The target is a DUF1508 domain-containing protein from Methylobacterium, possibly one domain of a longer chain. It is small and densely charged, with acidic and basic side chains close together and only scattered hydrophobic ones between them. A binder here has to pair charges correctly, satisfy exposed backbone and still find enough nonpolar surface to bury. The binder is an antibody Fv, with heavy chain HC and light chain LC. Both the structures and the binding outcomes described here are outputs of a prediction model; none has been measured. Residues are numbered sequentially along each chain as shown.

Target sequence: MSDIQTDTYPFSLDVEPVGESGSLFQWSIRKNGKLHQRSDRKHPTEAKARAHGEAEIERLIRDRGR

Starting HC and LC sequences: VH: QVQLVQSGAEVKKPGSSVKVSCKASGGTSRFRVLSWVRQAPGQGLEWMGWIIVAYGTTNYAQKFQGRVIITADESSNTAYMELNSLKSEDTAVYYCAKNNITIYYGGLGVKLTYMDIWGQGTMVTVSS VL: DIVLTQTPLSLPVSLGDQASISCRSSQSLVDSDGITLLHWYLQKPGQSPKLLIYKVSRRYSGVPDRFSGSGSGTDFTLKISRVEAEDLGVYFCSQNDHSNLVTFGAGTKLELK

In silico complex, binder last:
């Protein structure tokens, strides 16, 4: 008996501090473990970076499901 | 940016329970993860468990399984750690800490990483 | 459970010395993505722990470059190139496994003399 597998989208989202002081935040989206997309701008807070990256993930998932 | 503020010190008798709160202020993600870590006087750090606030999903260190209950109220951005059947060796400072995470989509999973924001700690003293 | 063994448990130093703290894991910390979730925290007297280094070698926000982390697999090191008074305290290594369980090393106390 094999494992039961569900359909998965191959994306993951990380948010990490960046810059000289680490006071800005950048998101990275990986597809199948490889870097797919990184935010063009740095964000002033982790929450803003994560919200922006999550919106991009939702767009990628929506486009793929069509 | 995120700040974690914990409830005040507690003095408890053996056999009783304690419930410590941890309120987050600042930005919020639907996958906010909080860990609870304790430190007995003069001792090291001991991880107790985590919660994904929006989903109430928890995982506990084996040592605390059956005694610890971690809960959260997403609307108030507050998590709680309840430790039951207290013993004198449960005397410690209890910290909450925010985990950074990797979010995996499709299967809705998270991978915990470092704890970058820590609460101020709550001293719990268990004595007769 | 993954056990982290720190050595030494106590590290007396003079200001300006180089300090080196070891953390050894009971099993490899490289996950399926090739990421190693080994982190270092400093707890100064009377304070909450603060993150210094994450994912082996990445300095957290505001951490001076005299702190460096290195290692792979099961053997990890935190180095301080020139110890300052503000660096005194207890250093803990930490790991996150694939089941999201967290463990800490026992700590290394960096102290004068």

The starting design is the first reference. No dependable complex is predicted for it, so its contacts cannot be described.

## Variant 1: HC 28 and 102

My guess is that changing HC threonine 28 to serine and HC threonine 102 to alanine leaves binding essentially unchanged. The reference stays as it is. Position 28 lies in CDR-H1 and 102 in CDR-H3. The first change removes a methyl group and keeps the hydroxyl; the second removes the hydroxyl. Neither design has a dependable predicted complex, so the contacts cannot show whether either group matters.

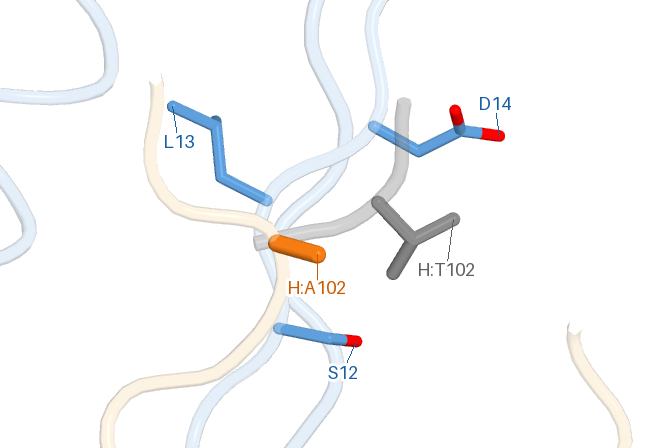
Close-up of HC threonine 102 to alanine, with target Ser12, Leu13 and Asp14; old side chain gray, new one orange, target residues blue. These views use one predicted model apiece and draw its polar contacts as dashes; the text counts only contacts that most of the models share.

## Variant 2: HC 104 and 105, LC 54

Once HC tyrosine 104 becomes histidine, HC tyrosine 105 phenylalanine and LC tyrosine 54 phenylalanine, the binder is predicted to grip the target more loosely than the reference does. The reference is kept. The HC residues are neighbors in CDR-H3, and LC 54 is a framework position. Both phenylalanines keep an aromatic ring but lose the hydroxyl, while histidine is a smaller, more polar ring. With no reliable interface before or after, the cause stays open.

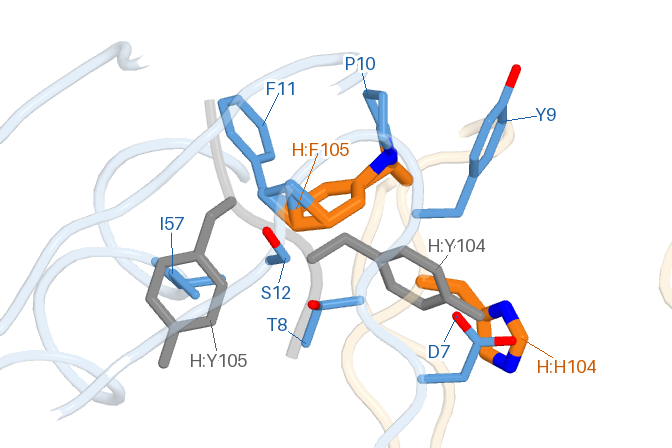
Close-up of HC tyrosine 105 to phenylalanine and HC tyrosine 104 to histidine, the old binder laid onto the new pose, with target Tyr9, Phe11, Ser12 and Ile57 among the residues drawn.

## Variant 3: HC 104 and 105, LC 60

Introduced into the binder, HC tyrosine 104 to lysine, HC tyrosine 105 to isoleucine and LC tyrosine 60 to aspartate give a predicted affinity that is compromised. The reference is unchanged. All three changes remove an aromatic ring, two of them in favor of a charge, and LC 60 sits in CDR-L2. Again neither complex is predicted dependably, so no contact accounts for the loss.

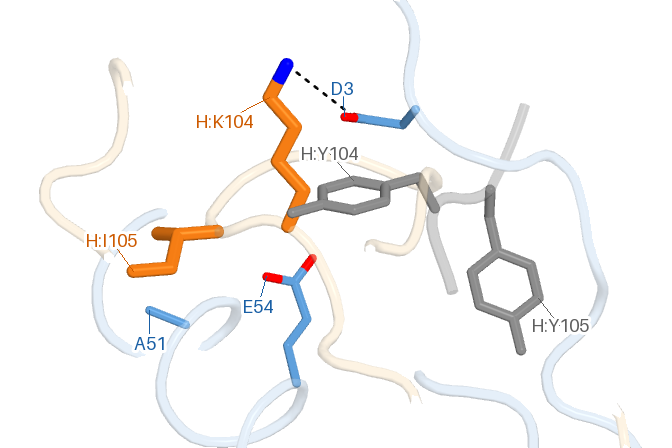
Close-up of HC tyrosine 105 to isoleucine and HC tyrosine 104 to lysine, the old binder laid onto the new pose, with target Asp3, Ala51 and Glu54.

## Variant 4: HC 31 and 103

The HC phenylalanine 31 to tyrosine and HC isoleucine 103 to valine substitutions together enhance predicted affinity for the target. This variant becomes the reference. A trustworthy complex now appears. In it Tyr31, in CDR-H1, makes only marginal contact with target Glu54, while Val103, in CDR-H3, pairs backbone to backbone with target Leu13. Valine is smaller than isoleucine and may fit more easily beside the target strand, but the two changes are not separated.

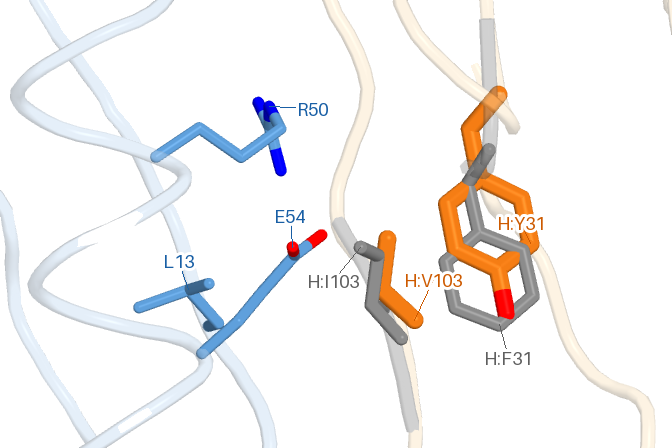
Close-up of HC isoleucine 103 to valine and HC phenylalanine 31 to tyrosine, with target Leu13, Arg50 and Glu54.

## Variant 5: HC 104 and 114, LC 54

What happens to predicted binding with HC tyrosine 104 to lysine, HC tyrosine 114 to arginine and LC tyrosine 54 to leucine is that it goes down. The reference is retained. In it, HC Tyr104 rests against target Gln5 and Ser12, LC Tyr54 lies along target Glu16, and HC Tyr114 comes only loosely near Val15, Glu16 and Pro17. The variant has no reliable complex. Losing three aromatic rings at once probably costs contact surface, though which one matters most is unresolved.

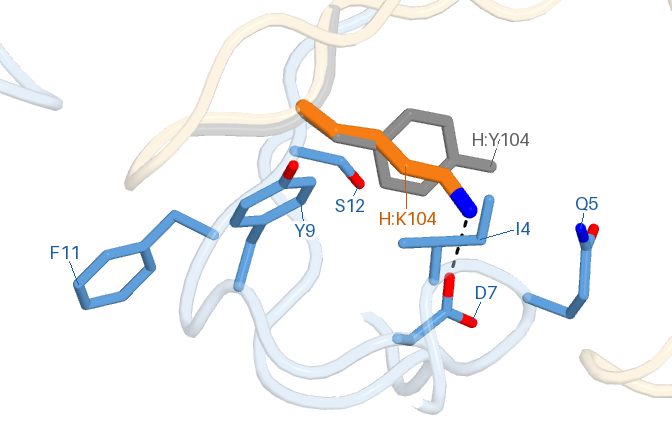
Close-up of HC tyrosine 104 to lysine, with target Ile4, Gln5, Tyr9, Phe11 and Ser12 among the residues drawn.

## Variant 6: HC 101, LC 60

My guess is that changing HC isoleucine 101 to glutamine and LC tyrosine 60 to phenylalanine weakens binding. The reference stands. There, HC Ile101 in CDR-H3 lies against target Arg50 and also reaches it with a backbone hydrogen bond; LC Tyr60 covers target Pro17. The variant's complex is no longer dependable. Glutamine's polar end is plausibly a poorer partner for the carbon chain of Arg50, but the loss of the LC hydroxyl could also contribute.

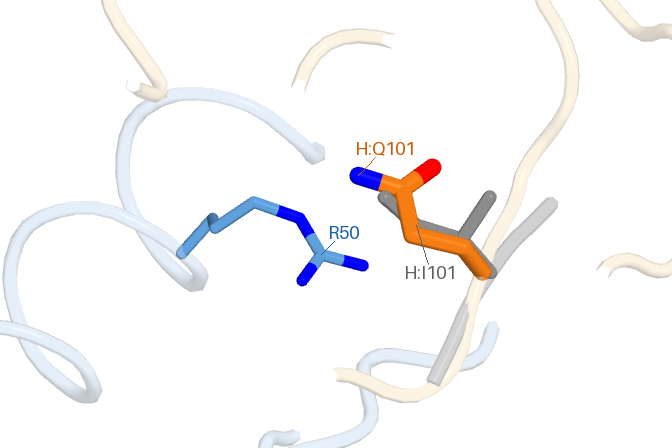
Close-up of HC isoleucine 101 to glutamine, with target Arg50.

## Variant 7: HC 100 and 105, LC 61

Once HC asparagine 100 becomes phenylalanine, HC tyrosine 105 tryptophan and LC serine 61 glycine, the binder is predicted to grip the target much more loosely than the reference does. The reference is kept. In it, the Asn100 side chain hydrogen-bonds the backbone of target Val15, and the LC Ser61 side chain does the same at Gly22. HC Tyr105 pairs through its backbone with Phe11 and rests on Ile57. Phenylalanine and glycine cannot supply the two side-chain hydrogen bonds, a likely part of this large loss.

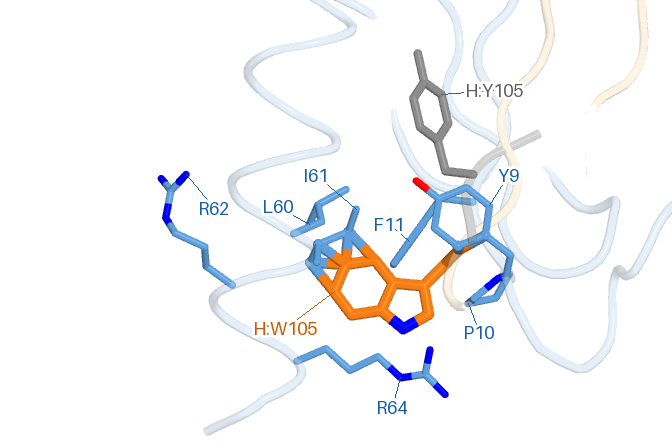
Close-up of HC tyrosine 105 to tryptophan, with target Tyr9, Pro10, Phe11 and Ile61 among the residues drawn.

## Variant 8: HC 103 and 104

Introduced into the binder, HC valine 103 to isoleucine and HC tyrosine 104 to isoleucine give a predicted affinity that is compromised. The reference does not change. It holds target Leu13 through the backbone of Val103, and Gln5 and Ser12 through the ring of Tyr104. The variant shows no dependable complex. Isoleucine at 104 offers no aromatic face or hydroxyl, which may explain the loss, but the extra bulk at 103 is not excluded.

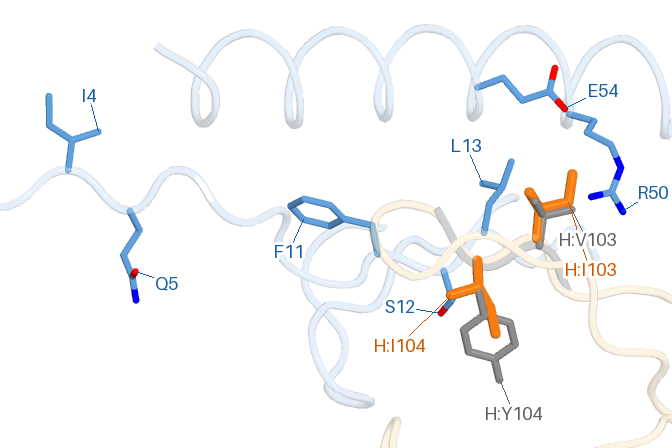
Close-up of HC valine 103 to isoleucine and HC tyrosine 104 to isoleucine, with target Gln5, Ser12, Leu13 and Arg50 among the residues drawn.

## Variant 9: HC 98 and 114, LC 61

The HC lysine 98 to histidine, HC tyrosine 114 to asparagine and LC serine 61 to threonine substitutions together greatly reduce predicted affinity for the target. The reference remains. In it, HC Lys98, at the start of CDR-H3, forms a salt bridge with target Glu46. Histidine is shorter and mostly uncharged at neutral pH, so that bridge is probably weakened or lost. Threonine keeps the hydroxyl that serine 61 uses at Gly22 but adds a methyl group, and Tyr114 has only slight contacts to lose.

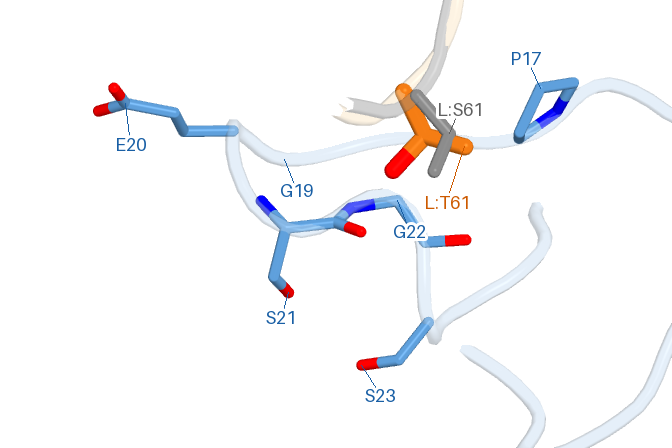
Close-up of LC serine 61 to threonine, the variant laid onto the earlier design's pose, with target Pro17, Gly19 and Gly22 among the residues drawn.

## Variant 10: HC 109, LC 55

What happens to predicted binding with HC glycine 109 to arginine and LC lysine 55 to serine is that it goes down. The reference is retained. Its LC Lys55, in CDR-L2, bridges target Asp14 and Glu16, whereas HC Gly109 has no lasting contact. Serine carries no charge to answer those two acids, a reasonable explanation for the loss, though a large charged side chain at 109 may also disturb the loop.

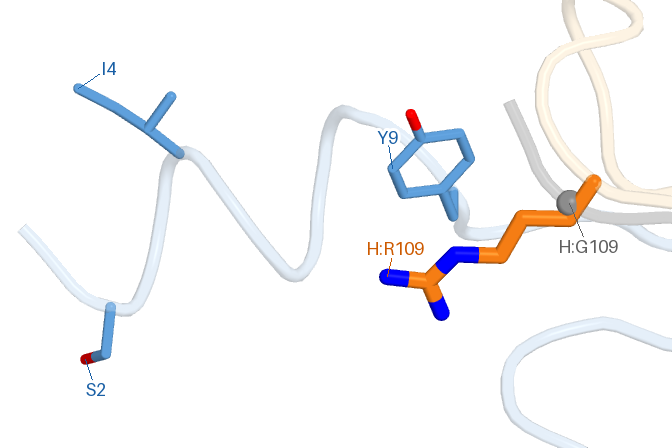
Close-up of HC glycine 109 to arginine, with target Ser2, Ile4 and Tyr9.

## Variant 11: HC 29, 106 and 107

My guess is that changing HC serine 29 to aspartate, HC glycine 106 to proline and HC glycine 107 to proline strengthens binding. This variant becomes the reference. Residue 29, in CDR-H1, goes from grazing target Arg50 to a salt bridge with it, despite having Glu46 nearby. Pro106 now covers Pro10 and Ile61, and Pro107 lies against Tyr9, where the glycines offered little or nothing. Added charge pairing and nonpolar surface fit the gain, and they seem to outweigh the loss of a salt bridge between LC Arg58 and target Glu16.

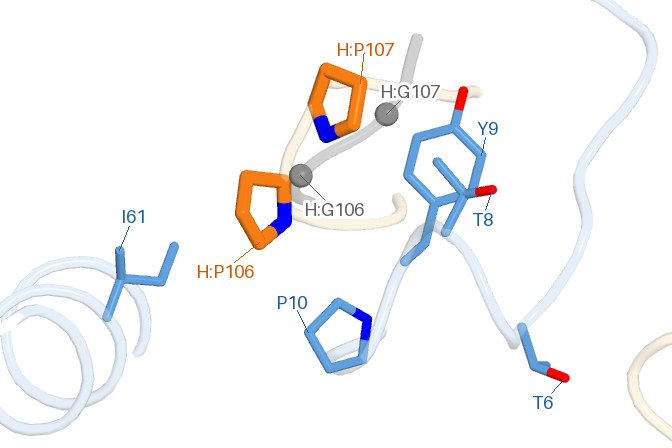
Close-up of HC glycine 106 to proline and HC glycine 107 to proline, with target Tyr9, Pro10 and Ile61 among the residues drawn.

## Variant 12: HC 103 and 110, LC 58

Once HC valine 103 becomes isoleucine, HC valine 110 glutamate and LC arginine 58 glutamine, the binder is predicted to grip the target more loosely than the reference does. The reference stays. Ile103 keeps the backbone pairing with target Leu13 and even gains contact with Arg50. Glu110 gives up Val110's faint contacts with Met1, Ser2 and Ile4, and Gln58 no longer sits beside the like-charged Arg30. These shifts do not clearly explain the result.

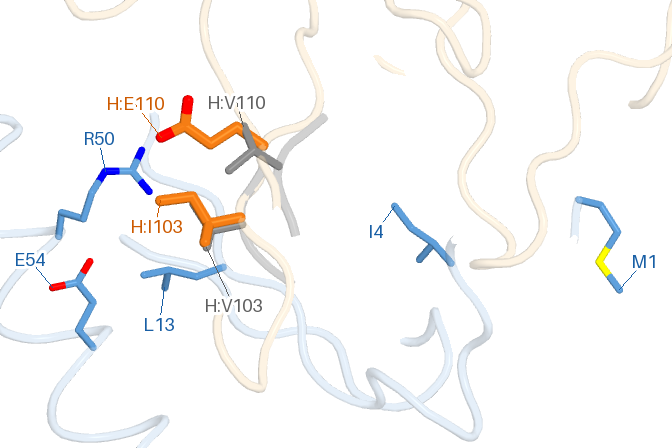
Close-up of HC valine 103 to isoleucine and HC valine 110 to glutamate, with target Met1, Ile4, Leu13 and Arg50 among the residues drawn.

## Variant 13: HC 102, LC 31 and 98

Introduced into the binder, HC threonine 102 to asparagine, LC aspartate 31 to leucine and LC histidine 98 to isoleucine give a predicted affinity that is compromised. The reference is unchanged. Its Thr102 hydrogen-bonds target Asp14 and lies against it; Asn102 only skims Leu13 and Asp14. The LC Lys55 salt bridge to Asp14 also disappears. Leu31 gains contact with Asp3, and position 98 looks the same either way. Weaker engagement of Asp14 is the likeliest reason.

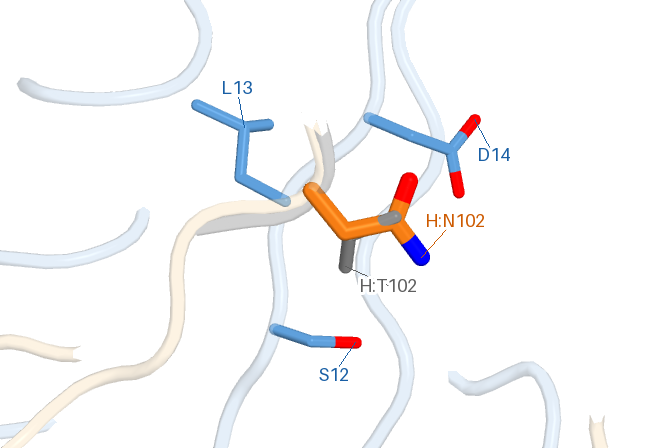
Close-up of HC threonine 102 to asparagine, with target Ser12, Leu13 and Asp14.

## Variant 14: HC 108 and 109

The HC leucine 108 to isoleucine and HC glycine 109 to serine substitutions together enhance predicted affinity for the target. This variant becomes the reference. Both positions are in CDR-H3 near target Tyr9. Residue 108 touches it only faintly before and after, while Ser109 settles against it more fully than glycine did. A small side chain where there was none may add useful contact.

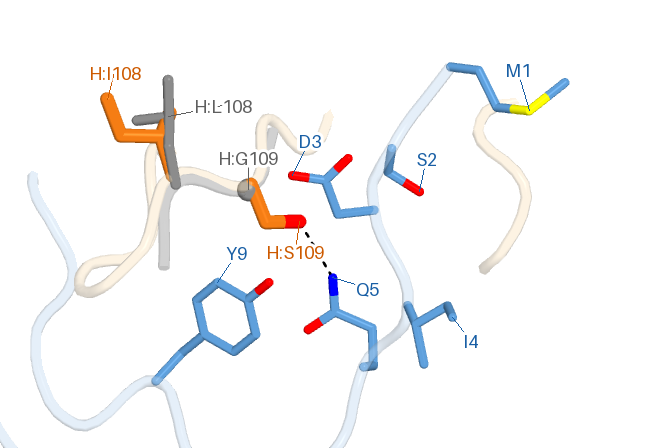
Close-up of HC glycine 109 to serine and HC leucine 108 to isoleucine, with target Ser2, Ile4 and Tyr9 among the residues drawn.

## Variant 15: HC 111, LC 35 and 99

What happens to predicted binding with HC lysine 111 to arginine, LC isoleucine 35 to threonine and LC serine 99 to glycine is that it goes up. This variant becomes the reference. Arg111, in CDR-H3, now lies against target Ile4, where lysine had no lasting contact. The LC residues, in CDR-L1 and CDR-L3, touch nothing steadily before or after. Arginine's larger side chain may account for the new contact, but the LC changes could still contribute indirectly.

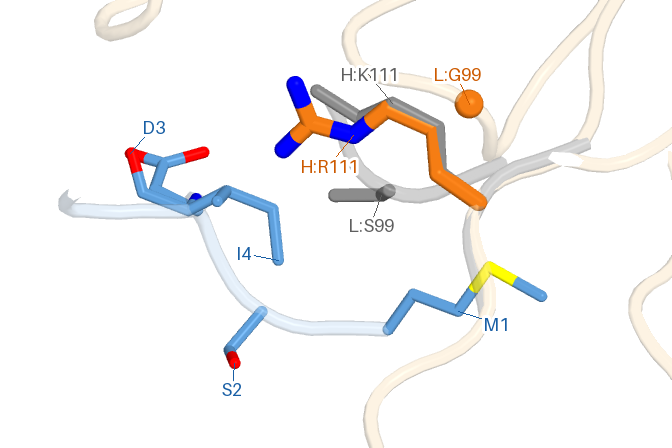
Close-up of HC lysine 111 to arginine and LC serine 99 to glycine, with target Met1, Ser2, Asp3 and Ile4.

## Variant 16: HC 104, LC 99

My guess is that changing HC tyrosine 104 to isoleucine and LC glycine 99 to serine weakens binding severely. The reference is kept. Its Tyr104 spans target Ile4, Tyr9 and Ser12; Ile104 keeps only Tyr9. Ser109 and Arg111 also lose their contacts with Tyr9 and Ile4, while LC Lys55 gains a salt bridge to Glu16. Isoleucine probably covers too little surface here. LC 99 has no steady contact in either form.

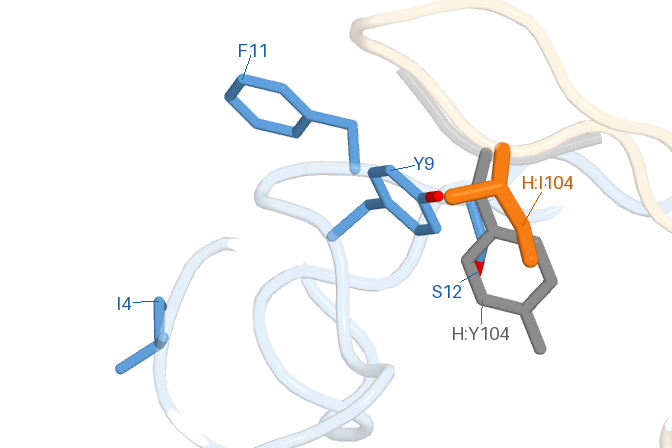
Close-up of HC tyrosine 104 to isoleucine, with target Ile4, Tyr9, Phe11 and Ser12.

## Overall best design

The best design is the reference set by variant 15. It is predicted to bind far better than the starting design, through a confidently modelled interface.

Final HC and LC sequences: VH: QVQLVQSGAEVKKPGSSVKVSCKASGGTDRYRVLSWVRQAPGQGLEWMGWIIVAYGTTNYAQKFQGRVIITADESSNTAYMELNSLKSEDTAVYYCAKNNITVYYPPISVRLTYMDIWGQGTMVTVSS VL: DIVLTQTPLSLPVSLGDQASISCRSSQSLVDSDGTTLLHWYLQKPGQSPKLLIYKVSRRYSGVPDRFSGSGSGTDFTLKISRVEAEDLGVYFCSQNDHGNLVTFGAGTKLELK

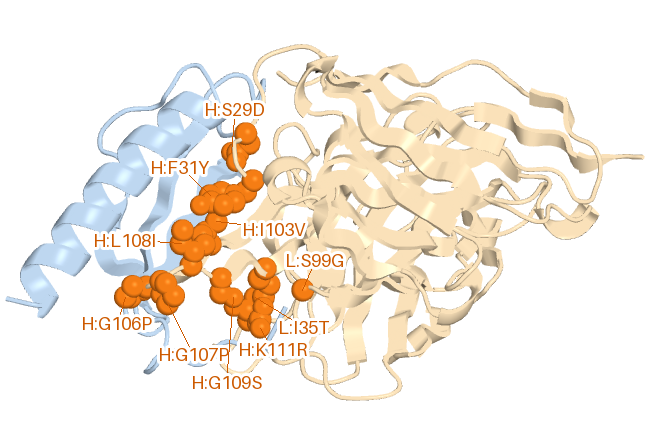
The whole final complex, target pale blue and binder pale orange, with the side chains that differ from the start as orange spheres.

## What this target wants from a binder

The predictions favor a CDR-H3 that runs along the target strand, with HC Val103 and Tyr105 pairing by backbone with Leu13 and Phe11. Every replacement tried at HC 104 or 105 accompanies a loss, so tyrosine is favored at both. Valine is favored over isoleucine at 103, though never in isolation.

Charge should be matched locally: HC Lys98 for Glu46, HC Asp29 for Arg50, and LC Lys55 for Asp14. Small polar side chains suit HC Asn100 at the Val15 backbone, HC Thr102 at Asp14, and LC Ser61 at the Gly19 and Gly22 backbone. Around Tyr9, Pro10 and Ile61, prolines at HC 106 and 107 and serine at 109 are favored, with arginine at 111 reaching Ile4. LC Tyr54 and Tyr60 serve Glu16 and Pro17.

The predictions advise against trading these tyrosines for lysine or aliphatic residues, removing the charge at LC 55, or placing arginine at HC 109. Because every variant combines changes, each lesson is a preference, not an isolated effect.